# Shaping a nanobody for an allene oxide cyclase barrel-like protein

A phenylalanine sits on a loop of the target, an allene oxide cyclase barrel-like domain-containing protein from Actinomycetes, and several residues of the starting nanobody gather around its ring. All structures and binding outcomes here are computed predictions, with no measurements behind them.

Target sequence: MNTATAITLEDIKEICHTTIVFGGKPESGEGAQFGVNLGSSVEFEDELYDADGTQIGTATGTSVIFARPDGTIMQIVSARDDYADGSVTWSGTYTMFPVTEPKSVPAHGISGRYHGLAGTRTFQLLDRPDPETSLIKSSLVLNG

Starting nanobody: EVQLVESGGGLVQAGGSLRLSCVASGIFSSFNAIAWYRQPPGNERDWVATIFNSNTQYADSVKGRFTVSRDNAKNTLYLQMNSLEPEDTATYYCWDEFRFIWGQGTLVTVSS

This is the structural model for those sequences.
């Protein structure tokens, strides 16, 4: 029984670096600036820092922009955090807009001290200093 | 420098209508995902609506009353506001969702 085993990483500073794998189909004259449209897919490789600015890991993954039948714009994400003491996967869908609203997806520990734990990875876009870089505040909560 | 400039705000009685405009200028050559936000007096900015490509999304509080549209040739985003209520009183801002650029805002006051 690991009811006392809970891992909470809060106030993670996440610096997200994206590469567009497929830009989607732009509407007339749209999409050129960031290269993202409906159907866009990106890969990302993020640095994860604690509140003191110490790097604690990396996150790698992919995301795709899609629409539900009702027209709601969504993203689907599939990703993995790698920390010195183990790894966590996180994946799911969420409404894309507004982009600054916090988003949450299920997370699962797959190795190290996280193994067998499950919970939620939360992330909130704070800033985009350039088209390929996003500054994100995130958190990870896992329970046994 | 890229700028977003809102206009069309003013004083209106409850039940009335206003149309706001957001014009992009400078080196800003295209829209991708542009939104309207509003900031009621003494409160934080609240999301109102976003247009991304041809898709529009609205906050529940404005669905059926507000309509977003744009004219890409003129780099202009519009917000048509109908059936205005006193709770709609706010400074309205346009916002580039991906570039994180705000306009300066236009004040809408809805009197009861």

Numbering runs sequentially along each chain, without an antibody scheme. That phenylalanine is target Phe97. The binder's CDR2 loop lies beside it and target Ile73, while CDR3 stretches from target Phe34 to Arg128. Each candidate is made from the running best, initially the starting nanobody, and compared with it.

## F100W

Assuming the F100W variant were built, would it beat the running best at binding the target? Probably not; they are predicted to be even. Binder Phe100, in CDR3, rests against target Val99, Thr100 and the stretch from Leu125 to Arg128. Tryptophan keeps all of these except Val99, so the larger ring seems to fit without adding anything. The replacement is not kept.

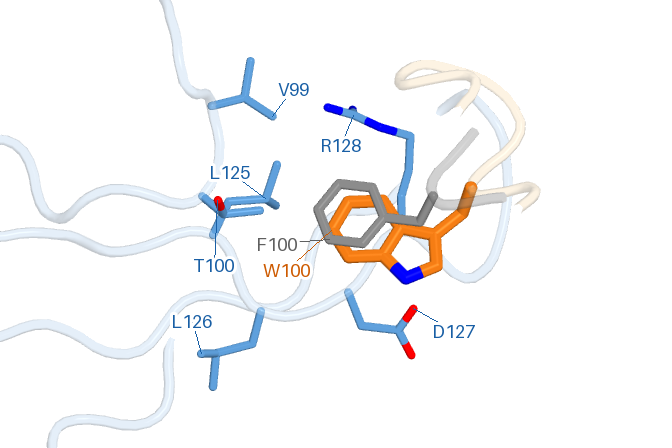
F100W beside target Val99, Thr100 and Leu125 to Arg128, with the old side chain gray, the new one orange and target residues blue. Dashes in these pictures mark polar contacts in a single prediction; only those that persist from model to model count as bonds in the text.

## F100I

Would the F100I variant be preferred over the running best for engaging the target? No, the running best is predicted to bind far better. Isoleucine still reaches target Thr100, Leu125 and Asp127 but loses Val99, Leu126 and Arg128. A short, branched side chain probably cannot cover this surface as a flat ring does.

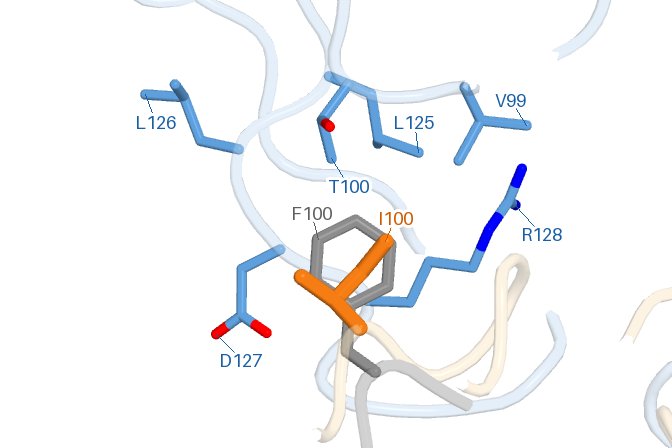
F100I with target Val99, Thr100 and Leu125 to Arg128.

## F52V

Does F52V leave binding unchanged? No, predicted binding goes down. Binder Phe52, in CDR2, nestles among target Asn37, Leu38, Ile73 and Phe97. Valine touches only target Val36, and the nanobody shifts on the target. It is still hydrophobic, but apparently too small to bridge the mostly nonpolar side chains that the ring joins.

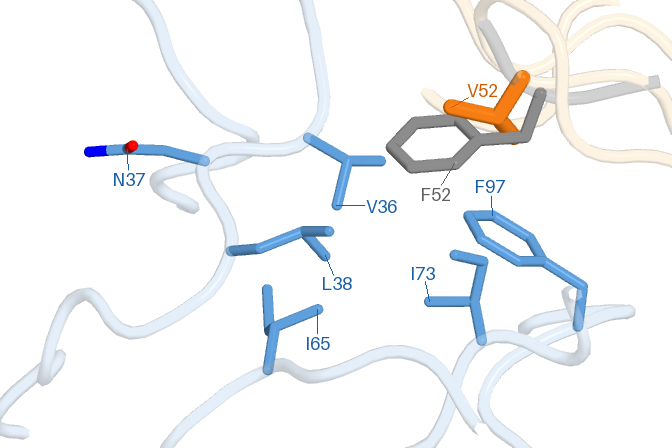
F52V among target Val36, Asn37, Leu38, Ile73 and Phe97.

## N32R and N53R

Do N32R and N53R together weaken or strengthen binding to the target? They are predicted to weaken it. Binder Asn32, in CDR1, hydrogen-bonds to the backbone of target Val36, and Asn53, in CDR2, leans on target Glu27. Both arginines form salt bridges with Glu27, but the backbone bond disappears and binder Phe52 and Gln57 each lose some contact. Exposed charge pairs may be poor compensation for a close fit, though neither replacement can be blamed separately.

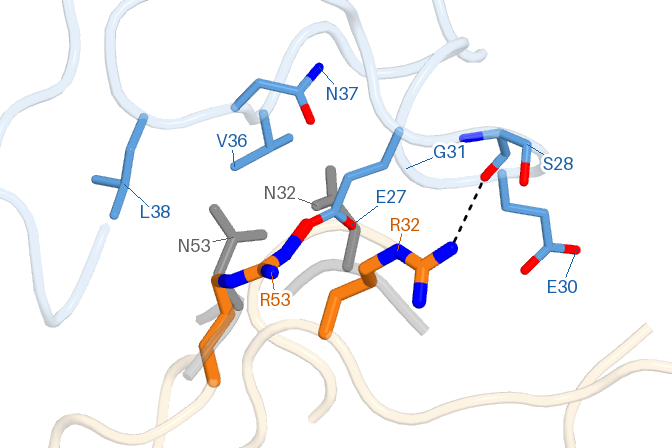
N32R and N53R near target Glu27, Val36 and Asn37.

## N55A

If the N55A variant were made, would it outdo the running best? Probably not; the prediction is about a tie. Binder Asn55, in CDR2, hydrogen-bonds to the backbone of target Gly71 and touches Ile73. Alanine keeps the Ile73 contact but cannot make the bond, while binder Phe52 and Asn53 pick up target Val36 and Asn37, respectively. The bond appears dispensable or easily offset, and Asn55 stays.

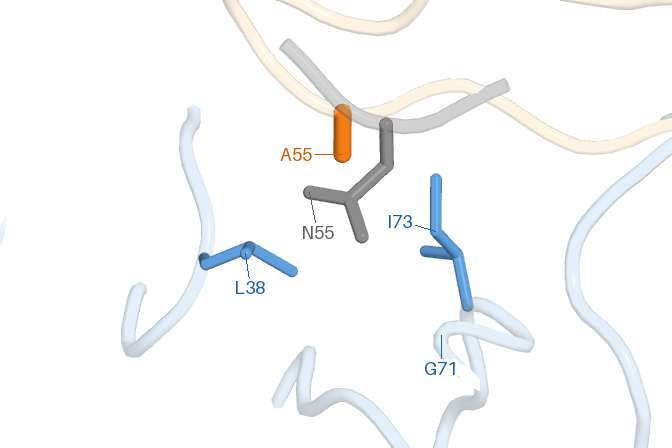
N55A next to target Leu38, Gly71 and Ile73.

## N53F

Would the N53F variant be favored over the running best? No; neither is predicted to bind better. The CDR2 side chain trades a contact with target Glu27 for one with Asn37. Both partners are polar loop residues, which probably offer a hydrophobic ring little to gain. Asn53 is retained.

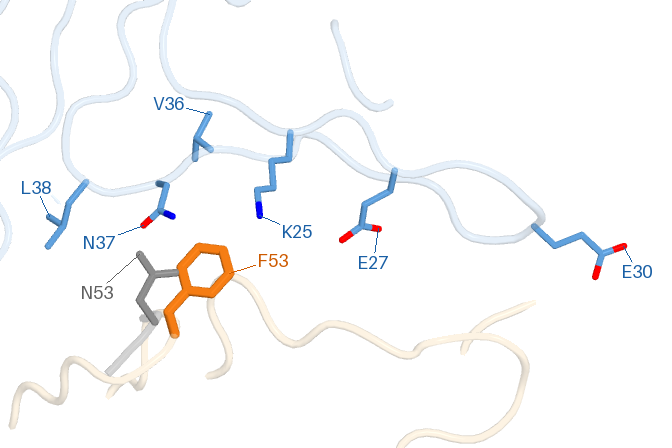
N53F near target Glu27 and Asn37.

## E97V and F98W

Do E97V and F98W leave binding unchanged? No, computed binding goes up, and this candidate becomes the running best. In CDR3, binder Glu97 touches target Phe97 and Val99 and hydrogen-bonds to the Val99 backbone. Valine keeps the Val99 contact and makes a new hydrogen bond, through its own backbone, to target Arg128.

Next door, binder Phe98 lies against target Phe34, Val36, Met96 and Phe97. Tryptophan gives up Phe97 but adds Gly35 and Arg128, and binder Trp95 comes against target Val99 and Thr100. Removing a charge from nonpolar surroundings and widening the ring could both help, but their shares cannot be separated.

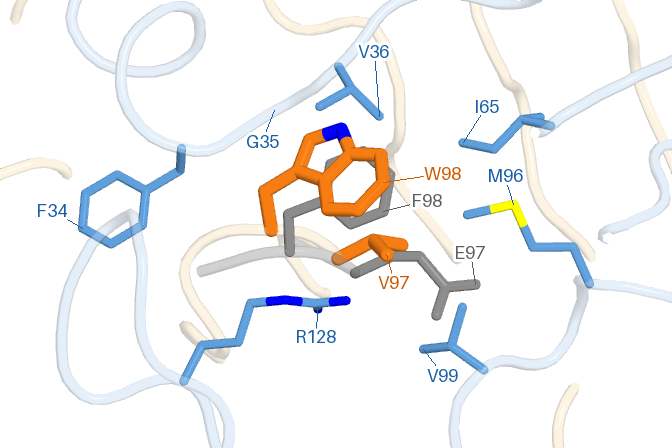
E97V and F98W with target Phe34, Gly35, Val36, Met96, Val99 and Arg128.

## Q57R and V97E

Do Q57R and V97E weaken or strengthen binding? The pair is predicted to weaken it greatly. In the running best, binder Gln57 in CDR2 lies along target strand residues Thr72 and Ile73, and binder Val97 sits against target Val99. The candidate finds no reliable placement, so there are no new contacts to read. Both replacements bring charge next to hydrophobic side chains, a plausible cost that cannot be assigned to either alone.

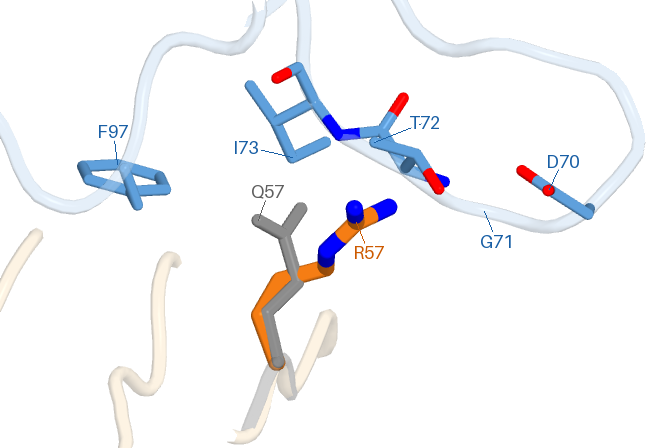
Q57R near target Thr72, Ile73 and Phe97, with the variant overlaid on the earlier design's pose.

## N32T and R99W

Supposing a variant with N32T and R99W were built, would it beat the running best? Probably not; it is expected to fall far short. Threonine loses binder Asn32's bond to the target Val36 backbone and only grazes Gln33, Val36 and Asn37. In CDR3, Arg99 touches target Phe34, whereas tryptophan meets Pro131 instead. Binder Val97 also loses its backbone bond to target Arg128. The lost bonds may explain the drop, but neither replacement is isolated.

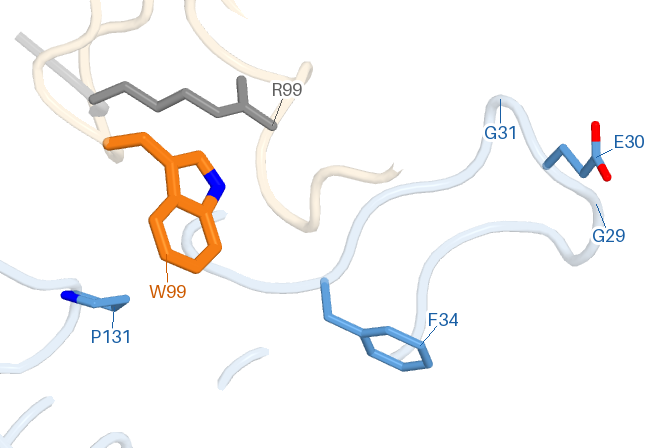
R99W with target Phe34 and Pro131.

## W98Y

Would the W98Y variant be preferred for engaging the target? No, the running best binds far better in the prediction. Tyrosine keeps target Phe34, Gly35 and Arg128, and adds hydrogen bonds to Arg128 and the Pro131 backbone. However, it leaves Val36 and Met96, and the binding pose moves. The new polar bonds seem unable to replace the hydrophobic contact that binder Trp98 provides.

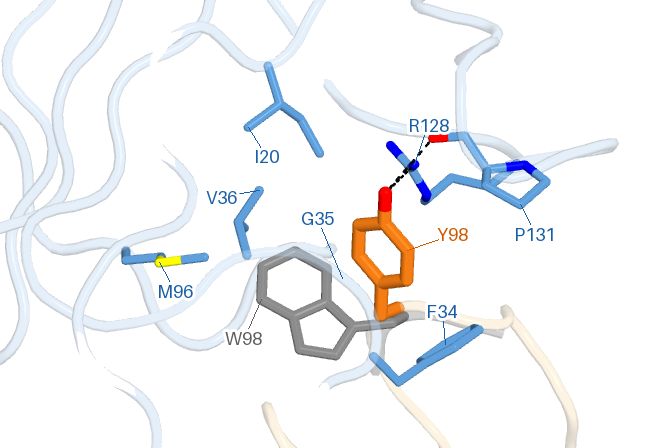
W98Y among target Phe34, Val36, Met96, Arg128 and Pro131.

## F52Y

Does F52Y leave binding as it is? No, modelled binding drops sharply. Binder Phe52 now contacts target Leu38, Ile65, Ile73 and Phe97. Tyrosine hydrogen-bonds to the backbone of target Val36 but keeps only Ile73 from that group, and the nanobody settles differently. A hydroxyl needs room and a polar partner, and meeting those needs probably draws the ring out of its hydrophobic seat.

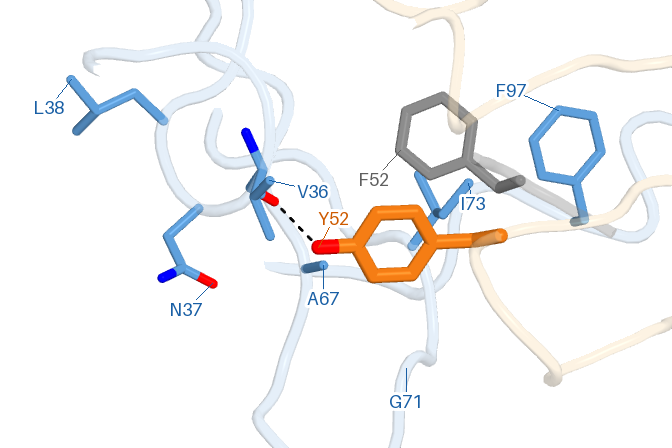
F52Y with target Val36, Leu38, Ile73 and Phe97.

## F31Y and F100Y

Do F31Y and F100Y strengthen or weaken binding? Together they are predicted to weaken it severely. Binder Phe31, in CDR1, has no steady contact with the target, while Phe100 covers target Leu125 to Arg128. With both hydroxyls added, no dependable complex emerges. Position 100 is the likelier suspect because it lies in the interface, but an effect of Tyr31 on the shape of CDR1 cannot be excluded.

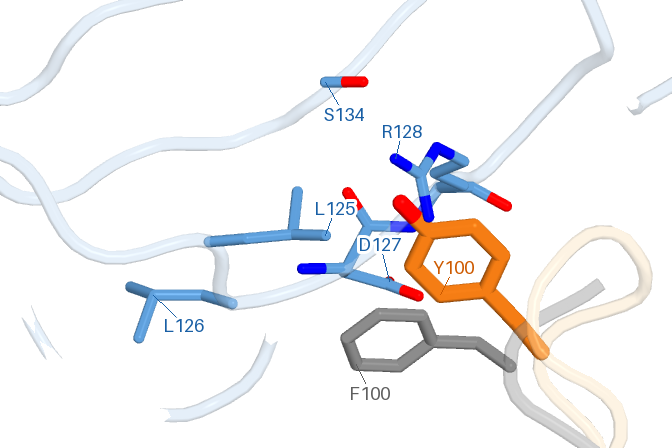
F100Y beside target Leu125 to Arg128, with the variant superimposed on the earlier design's pose.

## F100W alongside Val97 and Trp98

Assuming F100W were built into the current design, would it beat the running best? Most likely, yes: predicted binding improves, and the replacement is carried forward. Both rings touch target Leu125, Leu126, Asp127 and Arg128, so the contacts do not explain the gain. The broader indole may cover them better now that binder positions 97 and 98 have changed. A replacement that is neutral in one design can be useful in another.

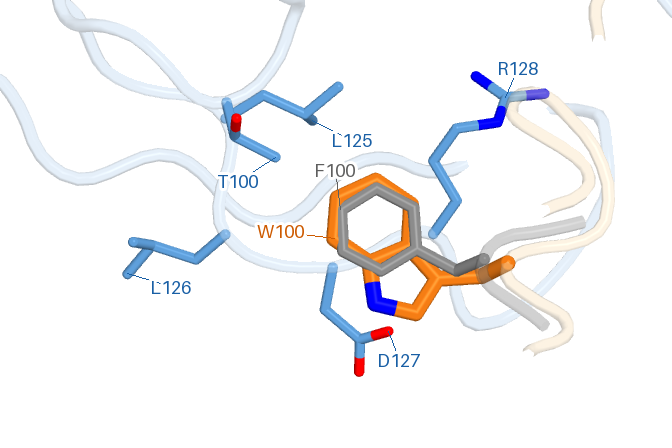
F100W with target Thr100 and Leu125 to Arg128.

## F52P

Would the F52P variant be chosen over the running best? No, it is predicted to bind far worse. Binder Phe52 spans target Asn37, Leu38, Ile65, Ile73 and Phe97, whereas the proline candidate has no trustworthy position on the target. Proline removes the aromatic ring and restricts the backbone, and either change could unseat CDR2.

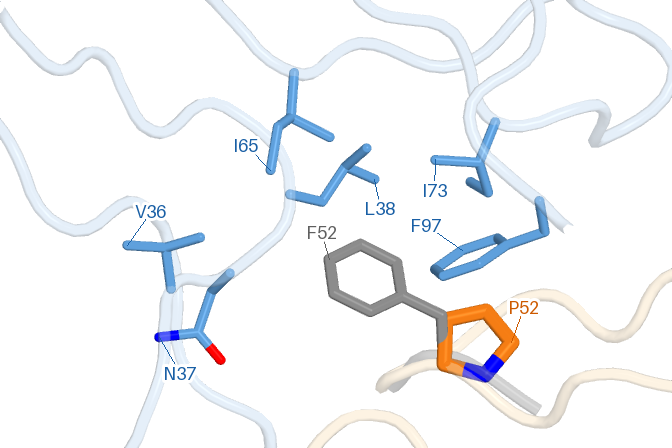
F52P near target Leu38, Ile65, Ile73 and Phe97, with the variant placed on the earlier design's pose.

## R99V

Is binding unchanged by R99V? No, it falls in the prediction. Arginine and valine at this CDR3 position both touch target Phe34, so the contacts leave the loss unexplained. Arginine's length or positive charge may suit the aromatic ring better than a short, branched side chain does.

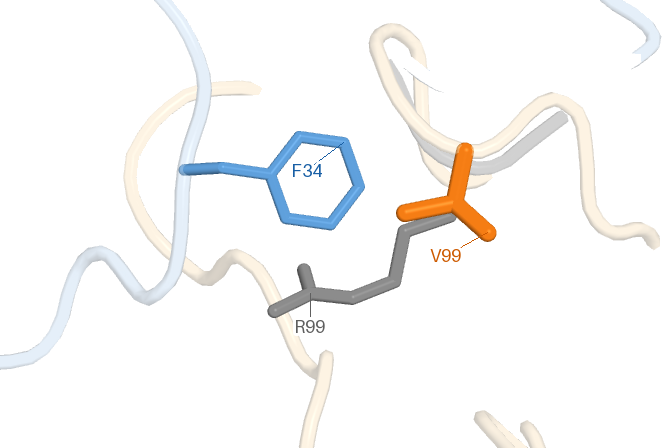
R99V next to target Phe34.

## Q57M

Does Q57M weaken or strengthen binding to the target? It is expected to weaken it greatly. Binder Gln57 rests on target Thr72 and Ile73, but with methionine the complex cannot be placed with any certainty. The side chains are similar in length, so the polar amide may matter, although the running best shows no hydrogen bond from it to the target.

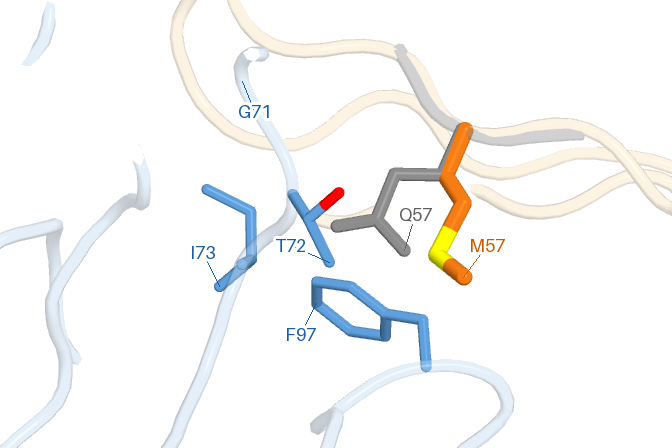
Q57M by target Thr72, Ile73 and Phe97, with the variant laid over the earlier design's pose.

## W95F

If the W95F variant were built, would it bind better than the running best? Most likely, yes, according to the prediction, and it becomes the running best. Binder Trp95, at the base of CDR3, presses against target Val99 and Thr100, which phenylalanine only brushes. Its neighbors gain, however: binder framework residue Tyr37 reaches target Thr100, binder Val97 meets target Phe97, and binder Trp98 meets target Ile65. The smaller ring probably lets the surrounding surface settle closer.

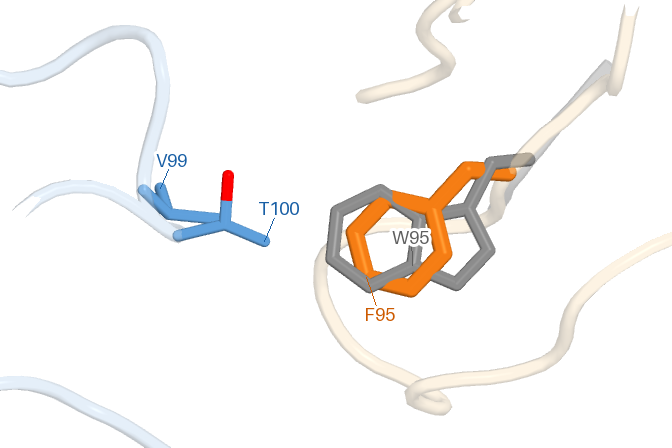
W95F beside target Val99 and Thr100.

## F52Y and W98I

Would a variant with F52Y and W98I be preferred over the running best? No, the running best is predicted to bind better. Tyr52 hydrogen-bonds to the backbone of target Val36 and Leu38 and stays against Leu38, Ile73 and Phe97, but loses Asn37 and Ile65. Ile98 keeps only target Phe34 and Val36, giving up Gly35, Ile65, Met96 and Arg128. Binder Asn32 and Asn53 also lose their hydrogen bonds to this target loop. Either replacement could account for the decline, and neither is kept.

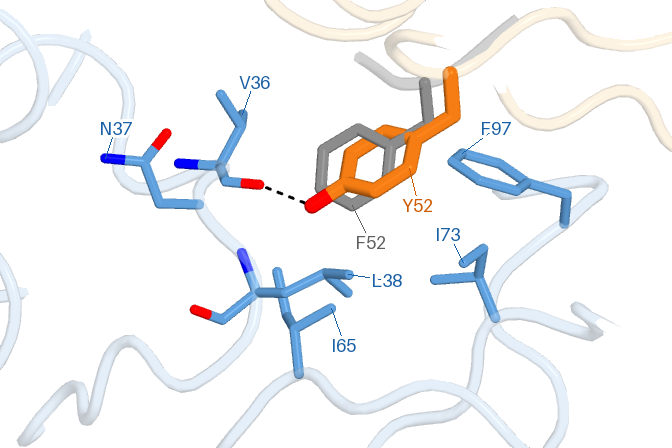
F52Y among target Val36, Asn37, Leu38, Ile65, Ile73 and Phe97.

## What does this target want from a binder?

The best design overall carries W95F, E97V, F98W and F100W. It is predicted to bind far better than the starting nanobody, with a confidently modelled interface.

Final sequence: EVQLVESGGGLVQAGGSLRLSCVASGIFSSFNAIAWYRQPPGNERDWVATIFNSNTQYADSVKGRFTVSRDNAKNTLYLQMNSLEPEDTATYYCFDVWRWIWGQGTLVTVSS

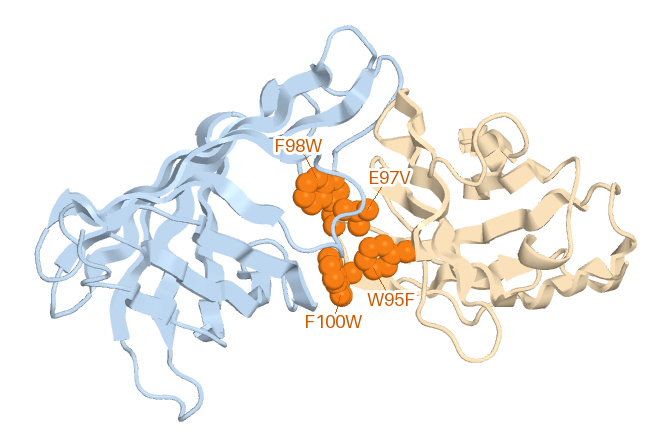
The final complex, with the target pale blue, the binder pale orange and side chains that differ from the start shown as orange spheres.

The predictions favor an interface carried by aromatic rings at binder positions 52, 98 and 100. Position 52 suits phenylalanine, set among target Leu38, Ile65, Ile73 and Phe97. Position 98 suits tryptophan, reaching from target Phe34 and Val36 to Met96 and Arg128. Position 100 suits a broad ring over target Leu125 to Arg128, preferably tryptophan once Val97 and Trp98 are present.

Around these, the predictions favor binder Val97, introduced together with Trp98, and the smaller Phe95. They also favor keeping binder Gln57 and Arg99, and probably Asn32 with its bond to the target Val36 backbone. Binder positions 53 and 55 appear more tolerant.

What they disfavor is shrinking the main rings, putting proline at position 52, or using tyrosine at 52 or 98. On this target, extra hydrogen bonds and salt bridges do not appear to repay the loss of close hydrophobic contact.